Biochemist: The target is an Rpn family recombination-promoting nuclease/putative transposase from Phaeodactylibacter sp., possibly one domain of it. The binder, a nanobody, covers a largely greasy face of helices, plus a strand edge and the loop at the chain's end. Structures and outcomes alike come from computer prediction, not measurement, so whether any design really binds is unknown. Numbering runs straight along each chain.

Target: MNINANKPHDEFFKAALGRKALAIAYLRAFLPKEIVHKLKLAELKLSNSSFITAKLKKVFSDIVYTCPYGDAEKEILLTFLLEHKSNPEKYPHLQLLRYQLEIWESHIQQNEPIKPVMPIVFYHGKKKWNQKPFEEYFALPDEGLRKYIPGFEYHLTDLSTL

Starting nanobody: QVKLEESGGGLVQAGRSLRLSCAASEHFSDLLDMGWFRQAPGKERESVAVIILLFGFTSYADSVKGRFTISRDNAKKTLYLQMNSLKPEDTAVYYCAAKRIRNQNEASWGQGTQVTVSS

How does the starting design sit there?

Structural biologist: In the model, CDR2 does the greasy work. The binder's F55 lies against the target's F13, A16, L17, L22 and F122, with L54 on L22 and Y26, and F57 on H9, F12 and F13. CDR1 places L32 on T157 and L159, and D33 on L162. In CDR3, I101 covers A29 and F30, while the side chains of K99, R102 and Q104 hydrogen-bond to target backbone.

Biochemist: The first round pairs F57Y in CDR2 with Q104E in CDR3. What happens?

Structural biologist: Predicted affinity falls, so the parent stays. Y57 still touches F12 and F13 but leaves H9. Q104 had hydrogen bonds to the backbone of L156 and D158; E104 has no steady contact. A likely reason is that a negative charge finds no partner there, though the pair can't be separated.

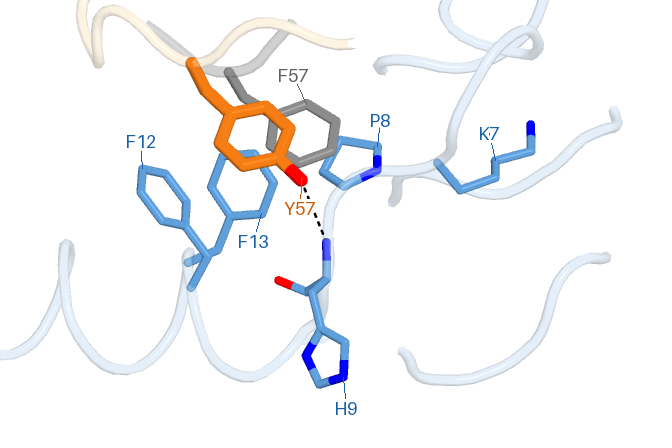
Close-up of F57Y near the target's H9, F12 and F13, with the old side chain gray, the new one orange and the target blue. The close-ups each come from a single predicted structure, whose polar contacts are dashed; some don't hold up in repeat predictions, and the text doesn't count them.

Biochemist: From the same parent, take L32I in CDR1 plus L54P in CDR2. L32 sits on T157 and L159, L54 on L22 and Y26.

Structural biologist: This variant scores far below the parent, which is kept. The model finds no reliable placement for it, so there are no new contacts to read. Proline is stiffer and offers less greasy surface than leucine, which may hurt at 54, but L32I could share the blame.

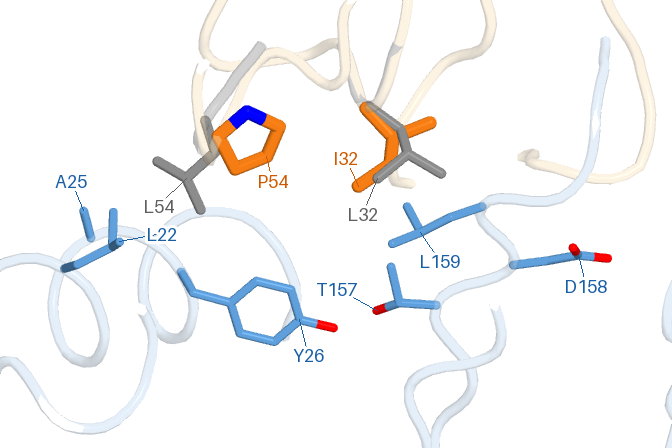
L32I and L54P laid onto the earlier design's pose, with the target's L22, Y26, T157 and L159.

Biochemist: Now D33N in CDR1 with N105V in CDR3, where N105's backbone hydrogen-bonds to the target's K128.

Structural biologist: Computed binding is about level, and the parent is unchanged. N33 rests on L162 just as D33 did. V105 loses the K128 bond, while R102 gains one to the backbone of R28. Perhaps these small shifts offset each other.

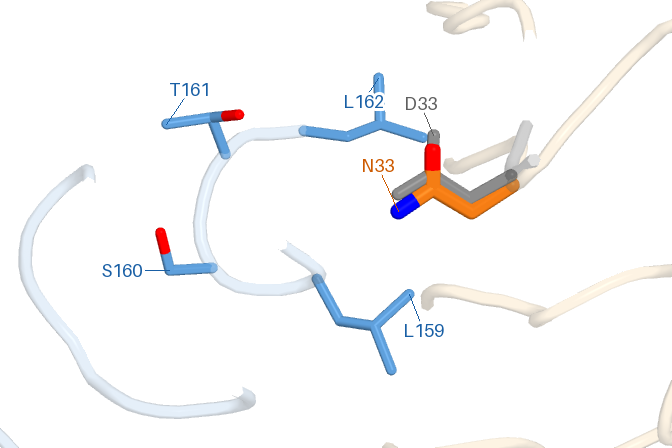
D33N beside the target's L159, T161 and L162.

Biochemist: A four-mutation round: D33G + L54Y + A98V + R102G. In the parent, A98 only grazes L162, and R102 hydrogen-bonds to the backbone of A29, F30 and L31.

Structural biologist: Predicted affinity drops steeply, and the parent remains. Again the model can't settle on a pose. Glycine has no side chain with which to replace R102's bonds, a plausible part of the loss, but four changes together leave the cause open.

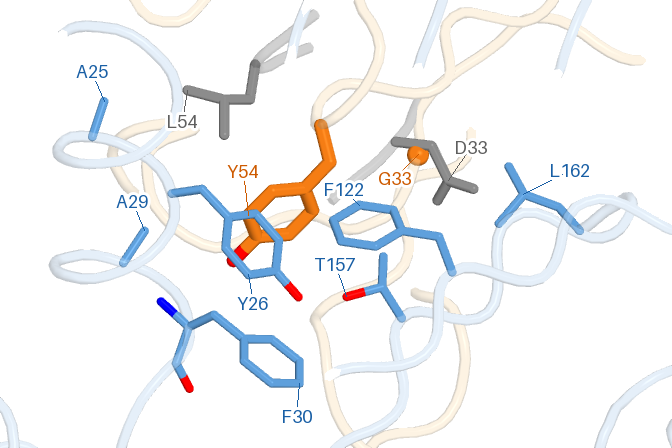
D33G and L54Y laid onto the earlier design's pose, with the target's Y26, A29, F30 and L162.

Biochemist: Another four, on that same parent: L54F + I101F + R102G + E106R. E106 makes only slight contact with the target's K128.

Structural biologist: It scores far below the parent, which holds. No dependable pose emerges here either. R102G again removes a side chain that bonded to the target, and E106R sets a positive charge near positive K128. Either might contribute; neither is isolated.

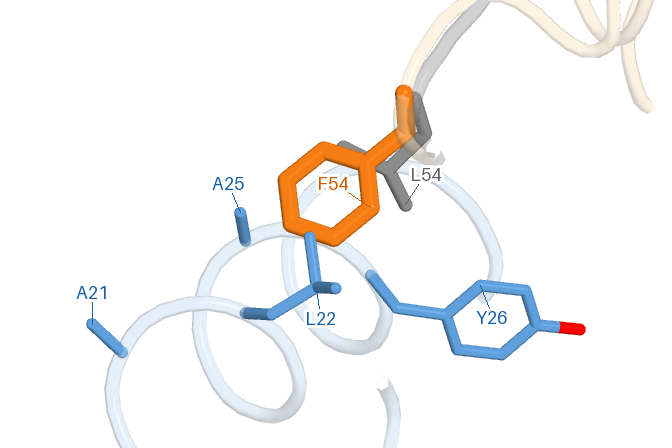
L54F laid onto the earlier design's pose, with the target's L22, A25 and Y26.

Biochemist: F57Y returns, now with I101S + N105R + A107V.

Structural biologist: Computed binding goes up, and all four mutations enter the parent. Y57 keeps H9 and F12, S101 keeps F30 but not A29, and R105 merely grazes K128. V107 now packs against L162, which A107 hardly reached; its larger greasy side chain probably suits that leucine. K99 gains a hydrogen bond to T161, and R102 one to the backbone of R28, while F55 loses L22. No single mutation can claim the gain.

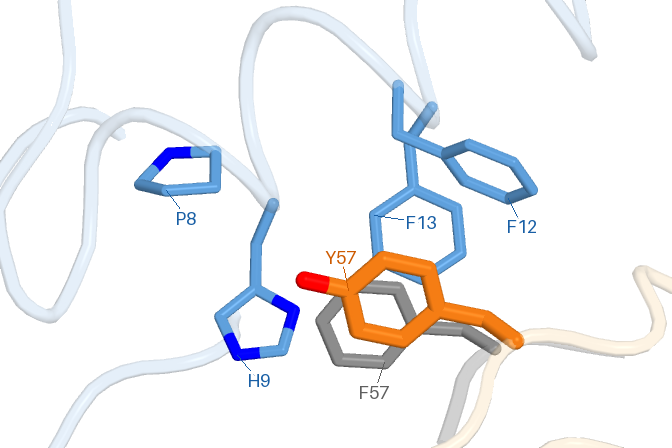
F57Y near the target's H9, F12 and F13.

Biochemist: On this new parent, R102K + Q104K. R102 now bonds to the backbone of R28, A29 and L31 and lies against A29, F30 and K33 of the target. Q104 bonds to the backbone of D158.

Structural biologist: Predicted affinity falls, so both are dropped. K102 only skims its old neighbours, K104 has no steady contact, and K99 loses its bond to T161. Lysine has fewer hydrogen-bonding groups than arginine, which may explain the weaker hold at 102.

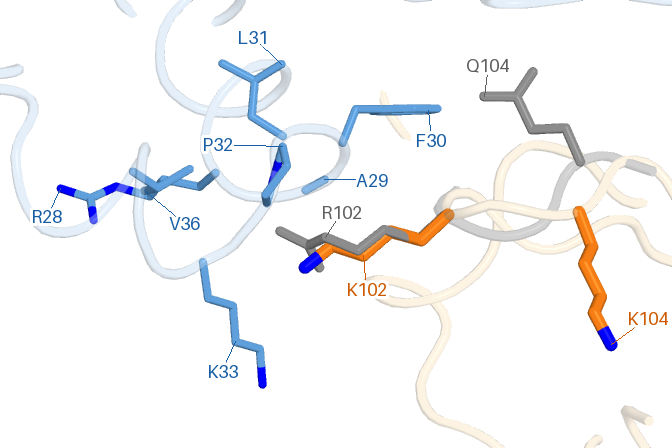
R102K and Q104K, with the target's R28, A29, F30, L31 and K33.

Biochemist: R102K again, this time with Y57S in CDR2.

Structural biologist: It scores below the parent, which stands. S57 keeps F12 but loses H9, as expected of a small side chain without a ring. K102 keeps F30 and the bond to L31's backbone, but not those to R28 and A29. F55 regains L22 and Q104 touches F30, evidently without making up the difference.

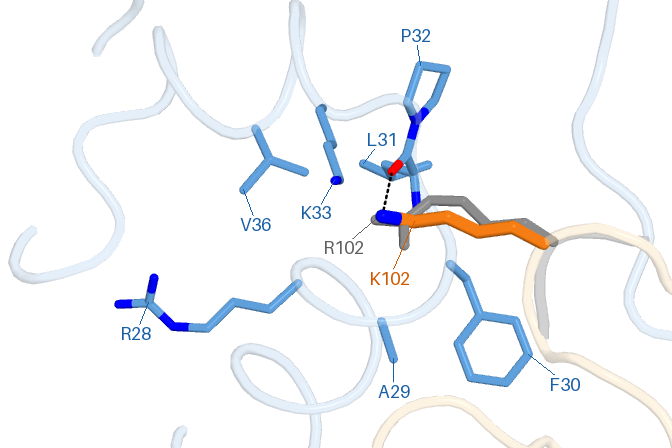
R102K near the target's R28, A29, F30 and L31.

Biochemist: A single mutation: Q104L.

Structural biologist: Computed binding goes down, and Q104 stays. The bond to D158's backbone disappears, and L104 just brushes L156 and T157. Leucine can't hydrogen-bond through its side chain, and here it seems to find too little greasy contact in exchange.

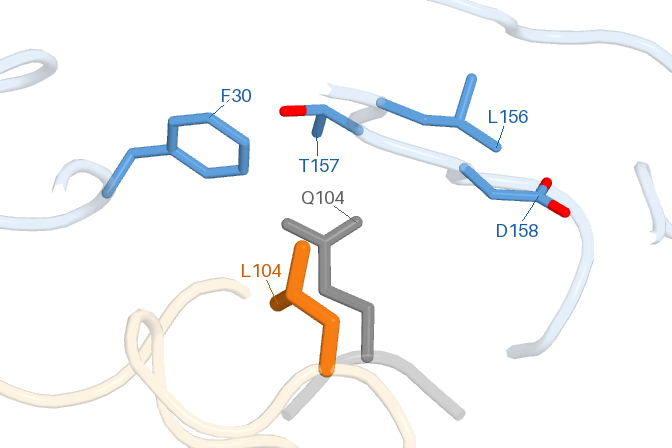
Q104L near the target's L156, T157 and D158.

Biochemist: Back to CDR1 with L32A + D33K. L32 touches F30, T157 and L159; D33 touches L162.

Structural biologist: Predicted affinity rises, and the pair joins the parent. A32 keeps only F30. K33 keeps L162 and adds hydrogen bonds to the backbone of L159 and L162, probably helped by its longer side chain. Nearby, S101 regains A29 and Q104 reaches T157. How the two mutations share the gain is unknown.

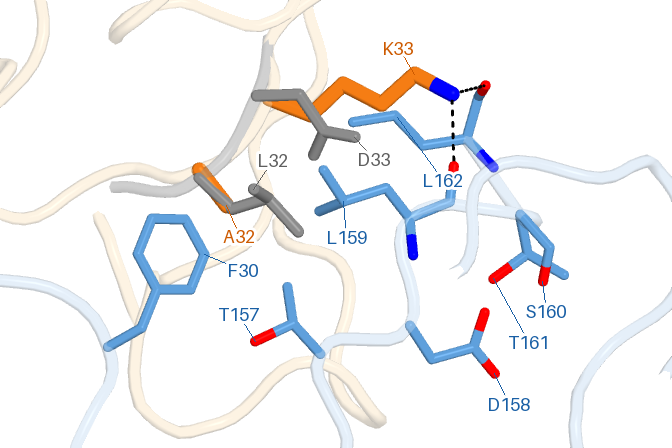
L32A and D33K, with the target's F30, T157, L159 and L162.

Biochemist: In CDR3, A97G + S101D. A97 grazes L162, and S101 sits on A29 and F30.

Structural biologist: This one lands far below the parent, so neither is kept. G97 still grazes L162, but D101 loses A29 and F30; a negative charge is likely a poor match for that nonpolar pair. The whole pose also shifts. D62 gains a salt bridge with the target's K126, yet I52 leaves F13, and K99 loses its bond to T161's backbone.

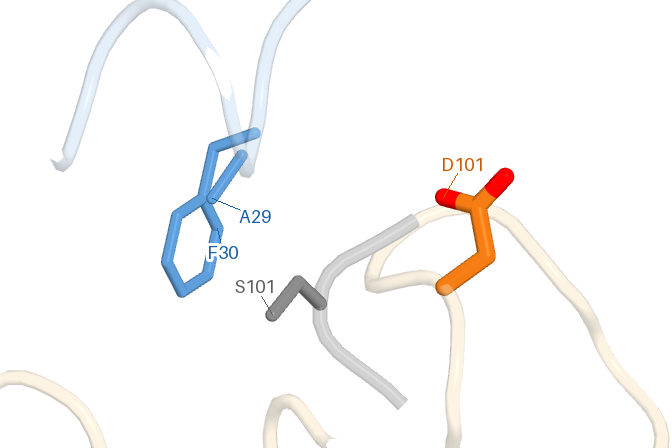
S101D facing the target's A29 and F30.

Biochemist: L54R alone. L54 now packs against L22, A25 and Y26.

Structural biologist: Predicted affinity plummets, and L54 remains. The model gives no trustworthy pose. With nothing else changed, the loss belongs to this mutation, presumably because a charged side chain suits a greasy spot badly.

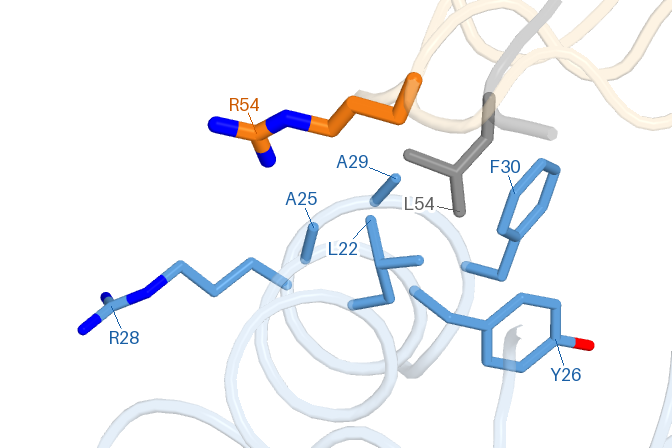
L54R near the target's L22, A25 and Y26.

Biochemist: Next door, F55L + Y57R. F55 covers F12, F13, A16, L17 and F122; Y57 hydrogen-bonds to H9 and touches F12 and F13.

Structural biologist: Computed binding falls a long way, and the parent is untouched. Once more the pose is unreliable. Both mutations remove an aromatic ring from a surface rich in phenylalanine, which may be the problem, though their shares can't be told apart.

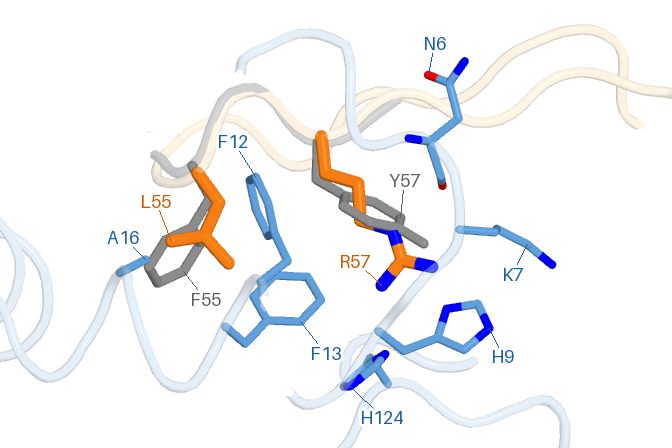
F55L and Y57R laid onto the earlier design's pose, with the target's H9, F12, F13 and A16.

Biochemist: Q104L once more, alone, but in a parent that now carries A32 and K33. Q104 touches T157 and bonds to D158's backbone.

Structural biologist: This time it scores above the parent and is adopted. The D158 bond is lost, but L104 packs on F30, T157 and L159, far more than it managed before. The smaller A32 may leave it room, since L32 used to touch those same three residues. That is an inference, as K33 arrived alongside A32.

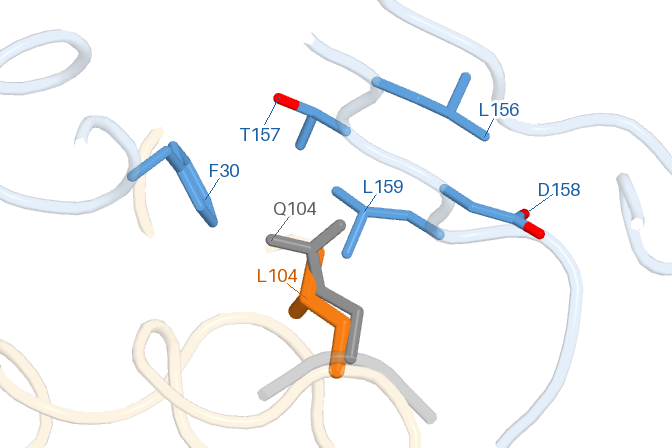
Q104L near the target's F30, T157 and L159.

Biochemist: And A97P + K99I? A97 touches L162, while K99 bonds to T161 and packs on T161 and L162.

Structural biologist: Predicted affinity climbs again, and both are carried forward. P97 keeps L162. I99 gives up K99's hydrogen bonds but packs on L159 and L162, where a greasy side chain plausibly fits better. L104's backbone gains a bond to T161, and V107 moves from L162 to T161. The credit stays shared.

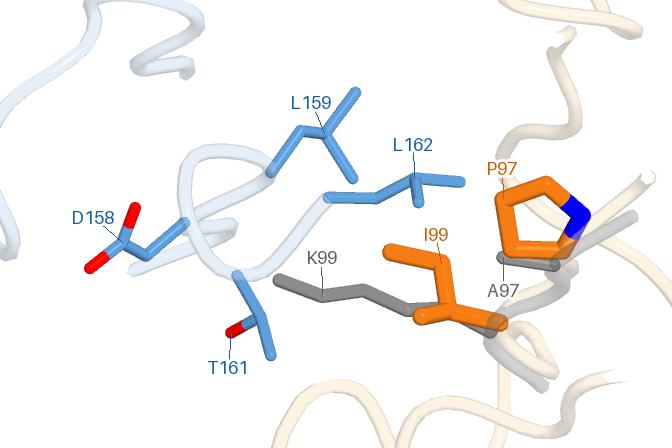
A97P and K99I, with the target's L159, T161 and L162.

Biochemist: Which design finishes as the overall best?

Structural biologist: That last one, predicted to bind far better than the start, with a confident modelled interface.

Final nanobody: QVKLEESGGGLVQAGRSLRLSCAASEHFSDLAKMGWFRQAPGKERESVAVIILLFGYTSYADSVKGRFTISRDNAKKTLYLQMNSLKPEDTAVYYCPAIRSRNLREVSWGQGTQVTVSS

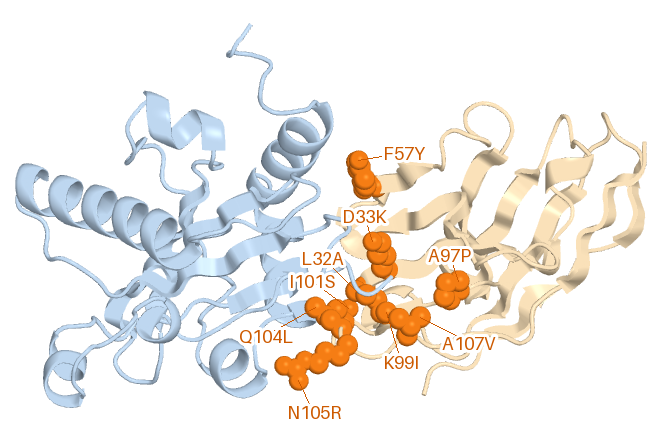
The whole final complex, target pale blue and binder pale orange, with the side chains that differ from the start as orange spheres.

Biochemist: So what does this target want from a binder?

Structural biologist: The predictions favor a greasy CDR2. Keep leucine at 54, on L22, A25 and Y26: every replacement tried there scores far lower, though only arginine was tested alone. Keep phenylalanine at 55 and an aromatic at 57, against the target's H9, F12 and F13; the evidence there comes from paired mutations.

In CDR1, alanine at 32 with lysine at 33 is favored, the lysine bonding to the backbone of L159 and L162. In CDR3, keep arginine at 102 for the backbone of R28, A29 and L31; lysine and glycine appear only in losing rounds, always with company. A small, uncharged serine serves at 101, beside A29 and F30. Proline at 97, isoleucine at 99 and valine at 107 suit the L159 to L162 stretch, again on shared evidence.

Position 104 teaches caution: leucine loses in one parent and wins in another, so a rejected mutation can merit a second try once its neighbours change. Above all, avoid putting charge against the greasy helices, and avoid trading away arginine's backbone bonds without replacing them.